A binder for this site on archaeal XTP/dITP diphosphatase faces a mixed chemical problem: hydrophobic side chains lie among charged ones, spread over helices and loops, and covering them means displacing water from polar groups that still need partners.

Target sequence: MEKLKIYFVTHNKGKVREFKEIVKDEDIEIEHIDMEYAELRSDNPEEISKEAVKKLAEKLKKAVVVEDSGLFIKALRDFPGTSSAYIHKRIGLDGILKLMDGVEDRAALYKSAVGYCEPGKRPVSFLGSENGTIATEVRGSFGFGHDPIFIPEGFDQTYGEMENASEAKKFRRRAVEQLVKFLKK

Starting minibinder: MSDLSPEELQARLEDLARRIRAGDVDQDEVDELTKAHLDRKGPMSPELRDAFADVFRALLKFV

All structures here are modelled, and every effect on binding comes from a calculation on the interface rather than an experiment. Each candidate alters the working design, the best so far. Residues belong to the binder unless assigned to the target.

Problem. Ala53, in helix 3, rests against target Phe79. What's the verdict on Ala53Ile?

Solution. Favourable: predicted binding improves greatly, and this becomes the working design. Ile53 reaches target Leu76 as well as Phe79, probably filling hydrophobic space that alanine leaves empty. Nearby, Asp54 gains a salt bridge to target Arg77.

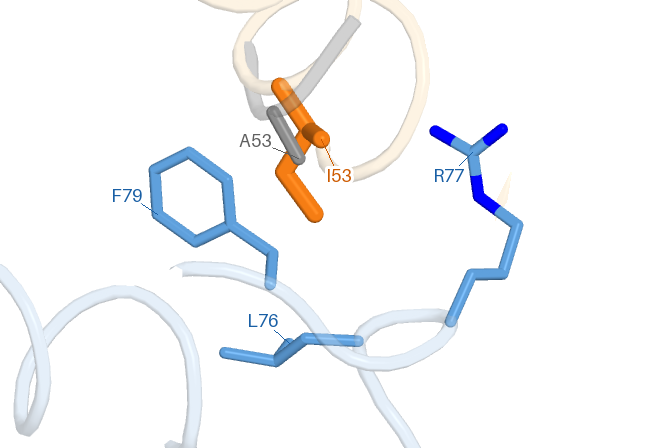
Ala53Ile, with the old side chain gray, the new one orange, and target Leu76, Arg77 and Phe79 blue. In every panel, a dashed line is a polar contact in that particular model; the text goes by what most predictions agree on, which may be fewer bonds.

Problem. Leu38, in helix 2, touches target Ile91. Does Leu38Phe leave binding unchanged?

Solution. Yes, essentially unchanged in the model, so leucine stays. The ring meets target Ile91, Gly95 and Lys98, but wider contact brings no evident benefit.

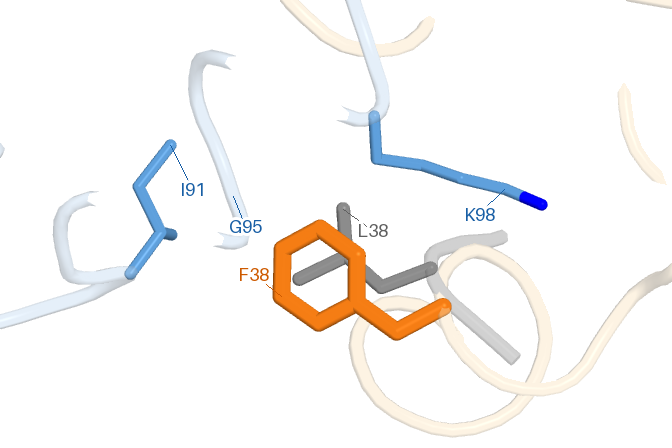
Leu38Phe beside target Ile91, Gly95 and Lys98.

Problem. In helix 3, Asp54 pairs with target Arg77, and Phe62 grazes target Arg41. Does Asp54Trp/Phe62Gln favour binding or disfavour it?

Solution. Neither, the prediction suggests, and the pair is dropped. Each new side chain only brushes its predecessor's partner. The lost salt bridge appears dispensable.

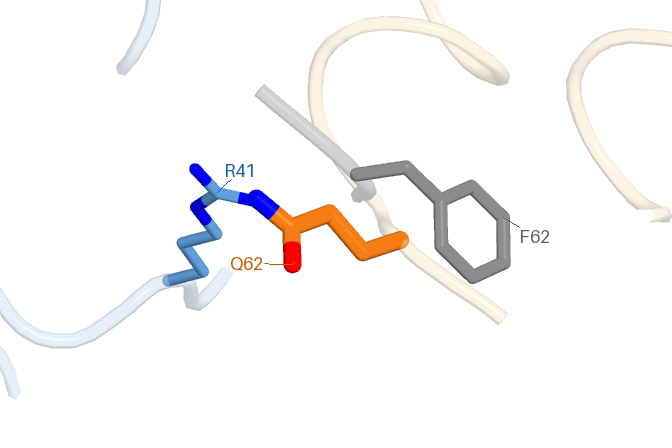
Phe62Gln beside target Arg41.

Problem. Arg49, in helix 3, lies against target Leu76 and hydrogen-bonds to the target backbone at Leu99 and Asp101, while Phe62 skims target Arg41. What's the verdict on Arg49Phe/Phe62Asp?

Solution. Unfavourable, with weaker predicted binding, so the working design stands. Phe49 contacts target Leu76 and Phe79 but cannot donate those hydrogen bonds, and Asp62 finds no lasting partner. Losing arginine is a plausible cause, though this pair cannot isolate it.

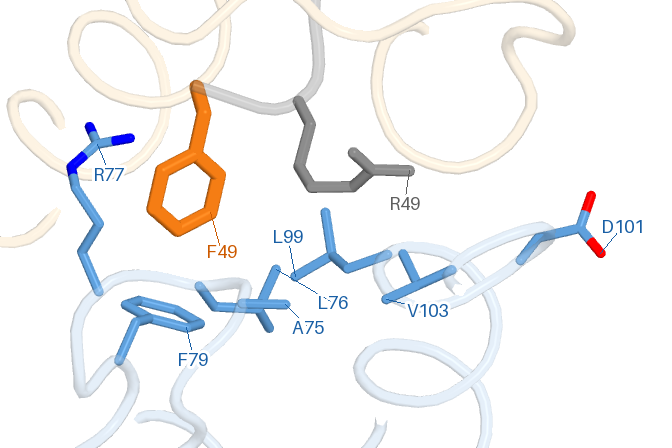
Arg49Phe among target Leu76, Phe79, Leu99 and Asp101.

Problem. Asp54 still forms its salt bridge with target Arg77. Does Asp54Met leave binding unchanged?

Solution. Yes, computed binding is about the same, and aspartate remains. Met54 makes no persistent contact, while Arg57 and Leu60 gain hydrogen bonds involving backbone. These may compensate, or the ion pair may be worth little in competition with water.

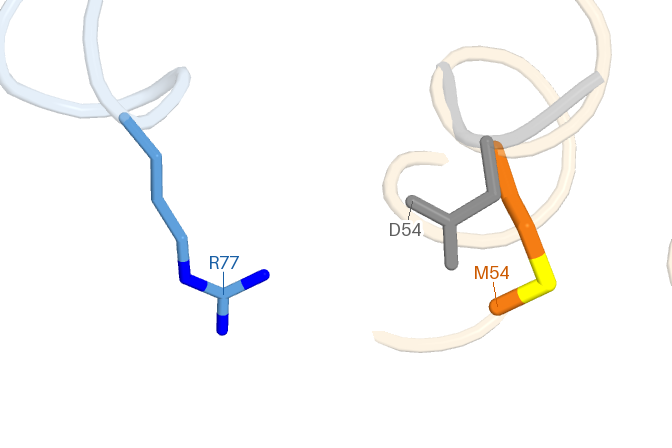
Asp54Met beside target Arg77.

Problem. Phe62 has only glancing contact with target Arg41. Does Phe62Tyr favour binding or disfavour it?

Solution. Neither, by calculation, and it is not retained. Tyr62 is just as loosely engaged with target Arg41, so the added hydroxyl seems to find little use.

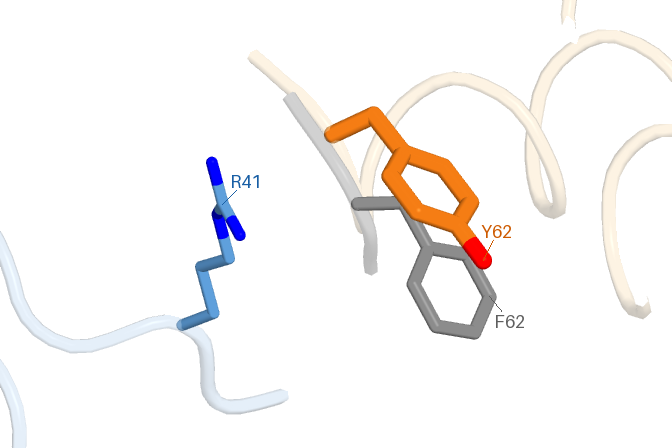
Phe62Tyr beside target Arg41.

Problem. Leu38 touches target Ile91, and Ile53 covers target Leu76 and Phe79. What's the verdict on Leu38Gln/Ile53Trp?

Solution. Neutral: predicted binding holds level, and the working design is kept. Gln38 hydrogen-bonds to the backbone of target Arg90 and, through its own backbone, to target Lys98. Trp53 spreads over target Leu76, Arg77, Phe79 and Leu99, while Arg49 loses some contacts. Position 53 apparently accepts more bulk, though gains and losses may cancel.

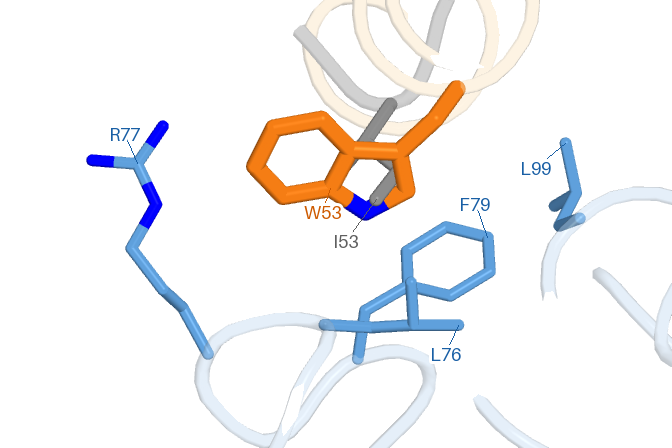
Ile53Trp among target Leu76, Arg77, Phe79 and Leu99.

Problem. Lys41, in the loop between helices 2 and 3, has no regular target partner. Does Lys41Leu leave binding unchanged?

Solution. No, predicted binding falls sharply, and lysine stays. The model cannot place this candidate reliably, so contacts offer no explanation. Perhaps a hydrophobic side chain here disturbs the loop's shape.

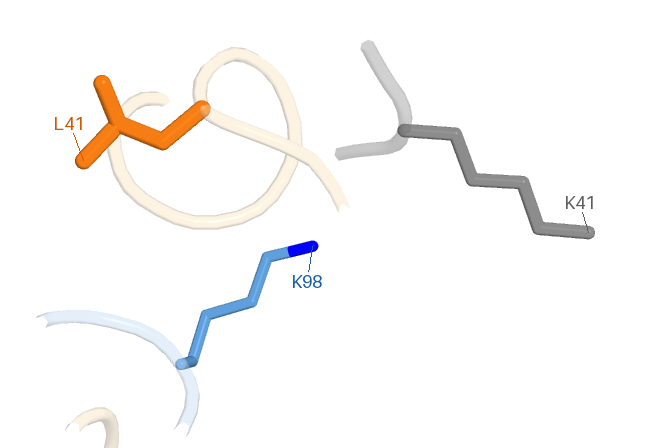
Lys41Leu, laid onto the working design's pose, near target Lys98.

Problem. Arg49 links target Leu76 with the target backbone at Leu99 and Asp101. Does Arg49Gln favour binding or disfavour it?

Solution. Disfavours it in the model, so arginine is retained. Gln49 keeps the contact with target Leu76 and the bond to target Leu99, but loses that to target Asp101. This single replacement suggests that arginine's reach or positive charge suits the site near that acidic residue.

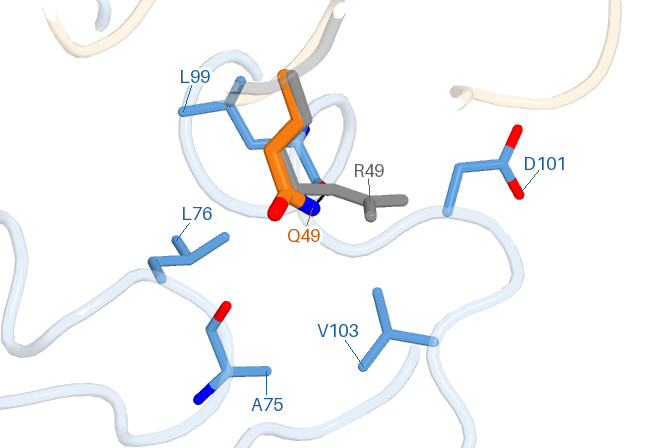
Arg49Gln among target Leu76, Leu99 and Asp101.

Problem. The backbone of loop residue Arg40 hydrogen-bonds to target Lys98, and Arg49 engages target Leu76, Leu99 and Asp101. What's the verdict on Arg40Asp/Arg49Leu?

Solution. Unfavourable, with much weaker predicted binding, and both are discarded. Asp40 preserves the backbone bond, whereas Leu49 touches target Leu76 and Leu99 without hydrogen bonding. Removing Arg49 probably hurts again, but the charge reversal at position 40 may share the blame.

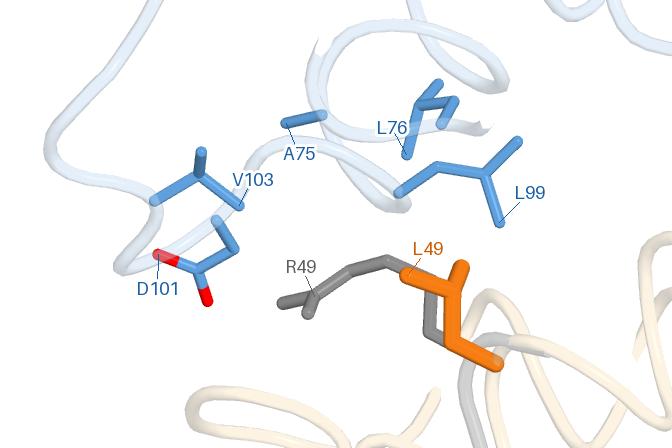
Arg49Leu among target Leu76, Leu99 and Asp101.

Problem. His37, in helix 2, leans on target Leu99. Does His37Phe leave binding unchanged?

Solution. No, predicted binding goes up, and Phe37 joins Ile53 in the working design. The ring lies against target Lys98 and Leu99, and Ile53 now reaches that leucine too. A nonpolar ring probably suits leucine and lysine's hydrocarbon stem better than polar histidine does.

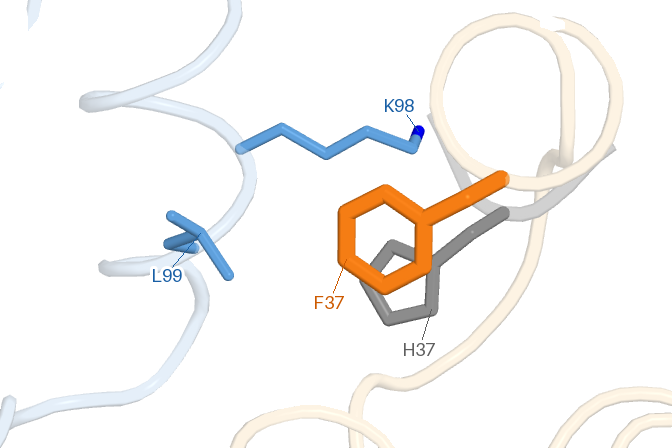
His37Phe beside target Lys98 and Leu99.

Problem. Leu59, in helix 3, just brushes target Tyr86. Does Leu59Val favour binding or disfavour it?

Solution. Neither, it seems from the model, and leucine remains. Valine grazes the same ring, suggesting that little depends on this marginal contact.

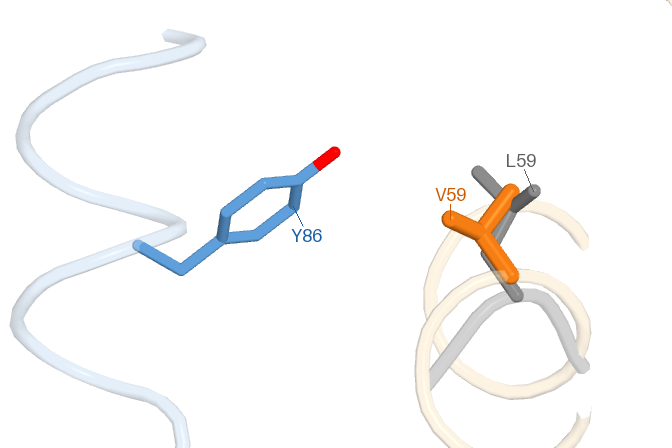
Leu59Val beside target Tyr86.

Problem. Leu38 still sits against target Ile91. What's the verdict on Leu38Glu?

Solution. Neutral: expected binding hardly moves, so Leu38 stays. The backbone of Glu38 bonds to target Lys98, and Phe37 extends onto target Ile91 and Gly95. That may offset the loss of Asp31's salt bridge to target Arg90 and Arg49's bonds to the target backbone, which thus appear not to be indispensable.

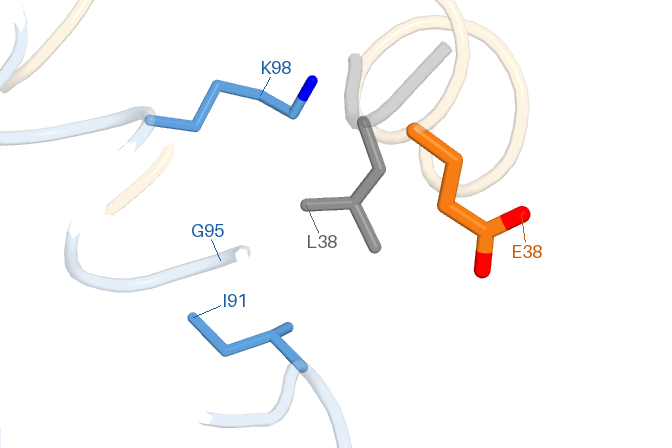
Leu38Glu beside target Ile91, Gly95 and Lys98.

Problem. With Phe37 now present, Phe62 still only skims target Arg41. Does Phe62Tyr leave binding unchanged in this setting?

Solution. Yes, the prediction is much the same, and phenylalanine is kept. Tyrosine again scarcely meets target Arg41, consistent with a peripheral side chain.

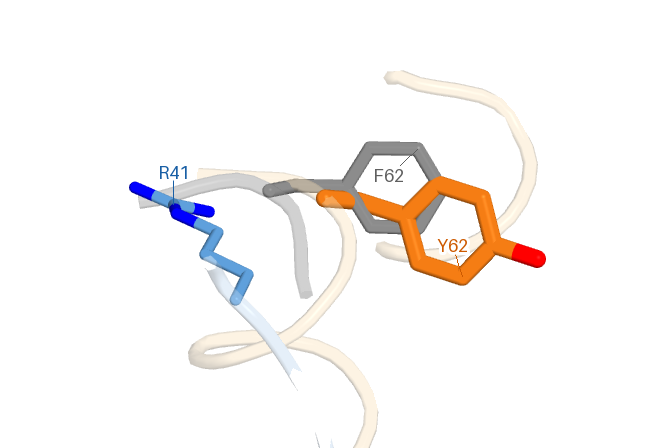
Phe62Tyr next to target Arg41.

Problem. Loop residue Met44 contacts target Lys98, and Leu60, in helix 3, rests on target Ser83 and Tyr86. Does Met44Pro/Leu60Tyr favour binding or disfavour it?

Solution. Favours it, by prediction, and both enter the working design. Tyr60 fits against target Arg41, Thr82, Ser83 and Tyr86. It hydrogen-bonds to the backbone of target Thr82, and its own backbone bonds to target Arg41. Pro44 only grazes target Lys98 and Asp101, but its neighbours Gly42 and Pro43 gain contacts. Tyrosine may anchor the helix while proline stiffens the loop, and their shares cannot be separated.

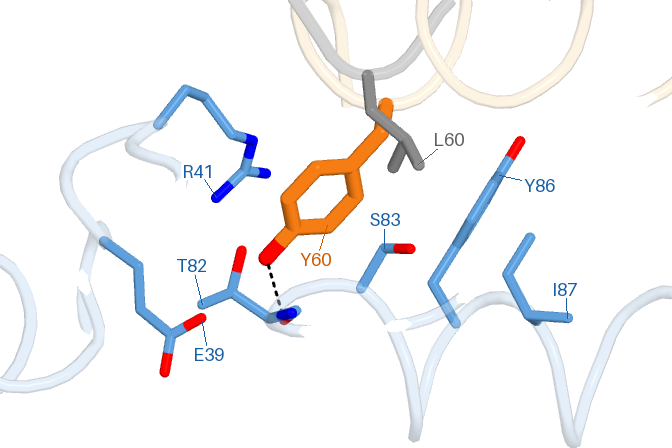
Leu60Tyr among target Arg41, Thr82, Ser83 and Tyr86.

Problem. Ile53 covers target Leu76, Phe79 and Leu99, while Tyr60 spans target Arg41, Thr82, Ser83 and Tyr86. What's the verdict on Ile53Leu/Tyr60Asp?

Solution. Unfavourable: computed binding is far weaker, and neither is adopted. Leu53 keeps the same partners, but Asp60 offers only a hydrogen bond to target Ser83. Losing the ring is the likelier cause, although leucine's different shape could contribute.

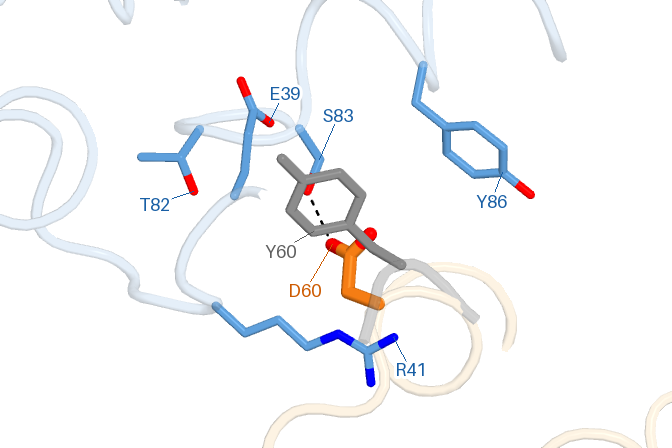
Tyr60Asp among target Arg41, Thr82, Ser83 and Tyr86.

The best design overall carries His37Phe/Met44Pro/Ala53Ile/Leu60Tyr. It is predicted to bind far better than the start, with a confidently modelled interface.

Final sequence: MSDLSPEELQARLEDLARRIRAGDVDQDEVDELTKAFLDRKGPPSPELRDAFIDVFRALYKFV

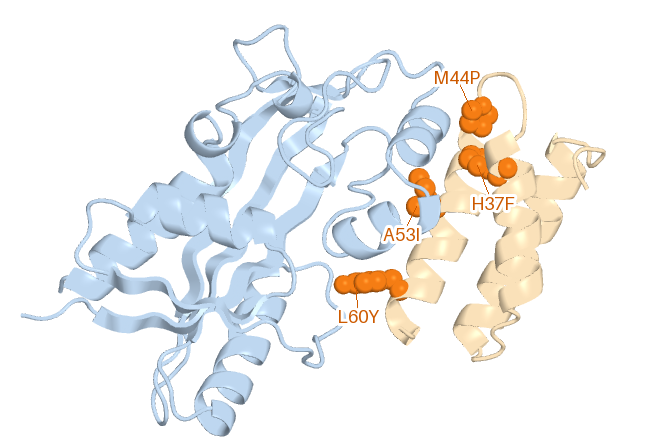
The final complex, with the target pale blue, the binder pale orange, and side chains that differ from the start as orange spheres.

For this target, the predictions favour a hydrophobic centre: a nonpolar side chain larger than alanine at binder position 53, over target Leu76, Phe79 and Leu99, and phenylalanine at 37, against target Lys98 and Leu99. Phe52 and Phe56 complete this surface, though neither is varied. Around it they favour arginine at 49, and tyrosine at 60 together with proline at 44.

Binder positions 38, 54, 59 and 62 tolerate several kinds of side chain without predicted gain. The changes to avoid are replacing Arg49, putting leucine in place of loop residue Lys41, and trading Tyr60 for aspartate, at least alongside Ile53Leu.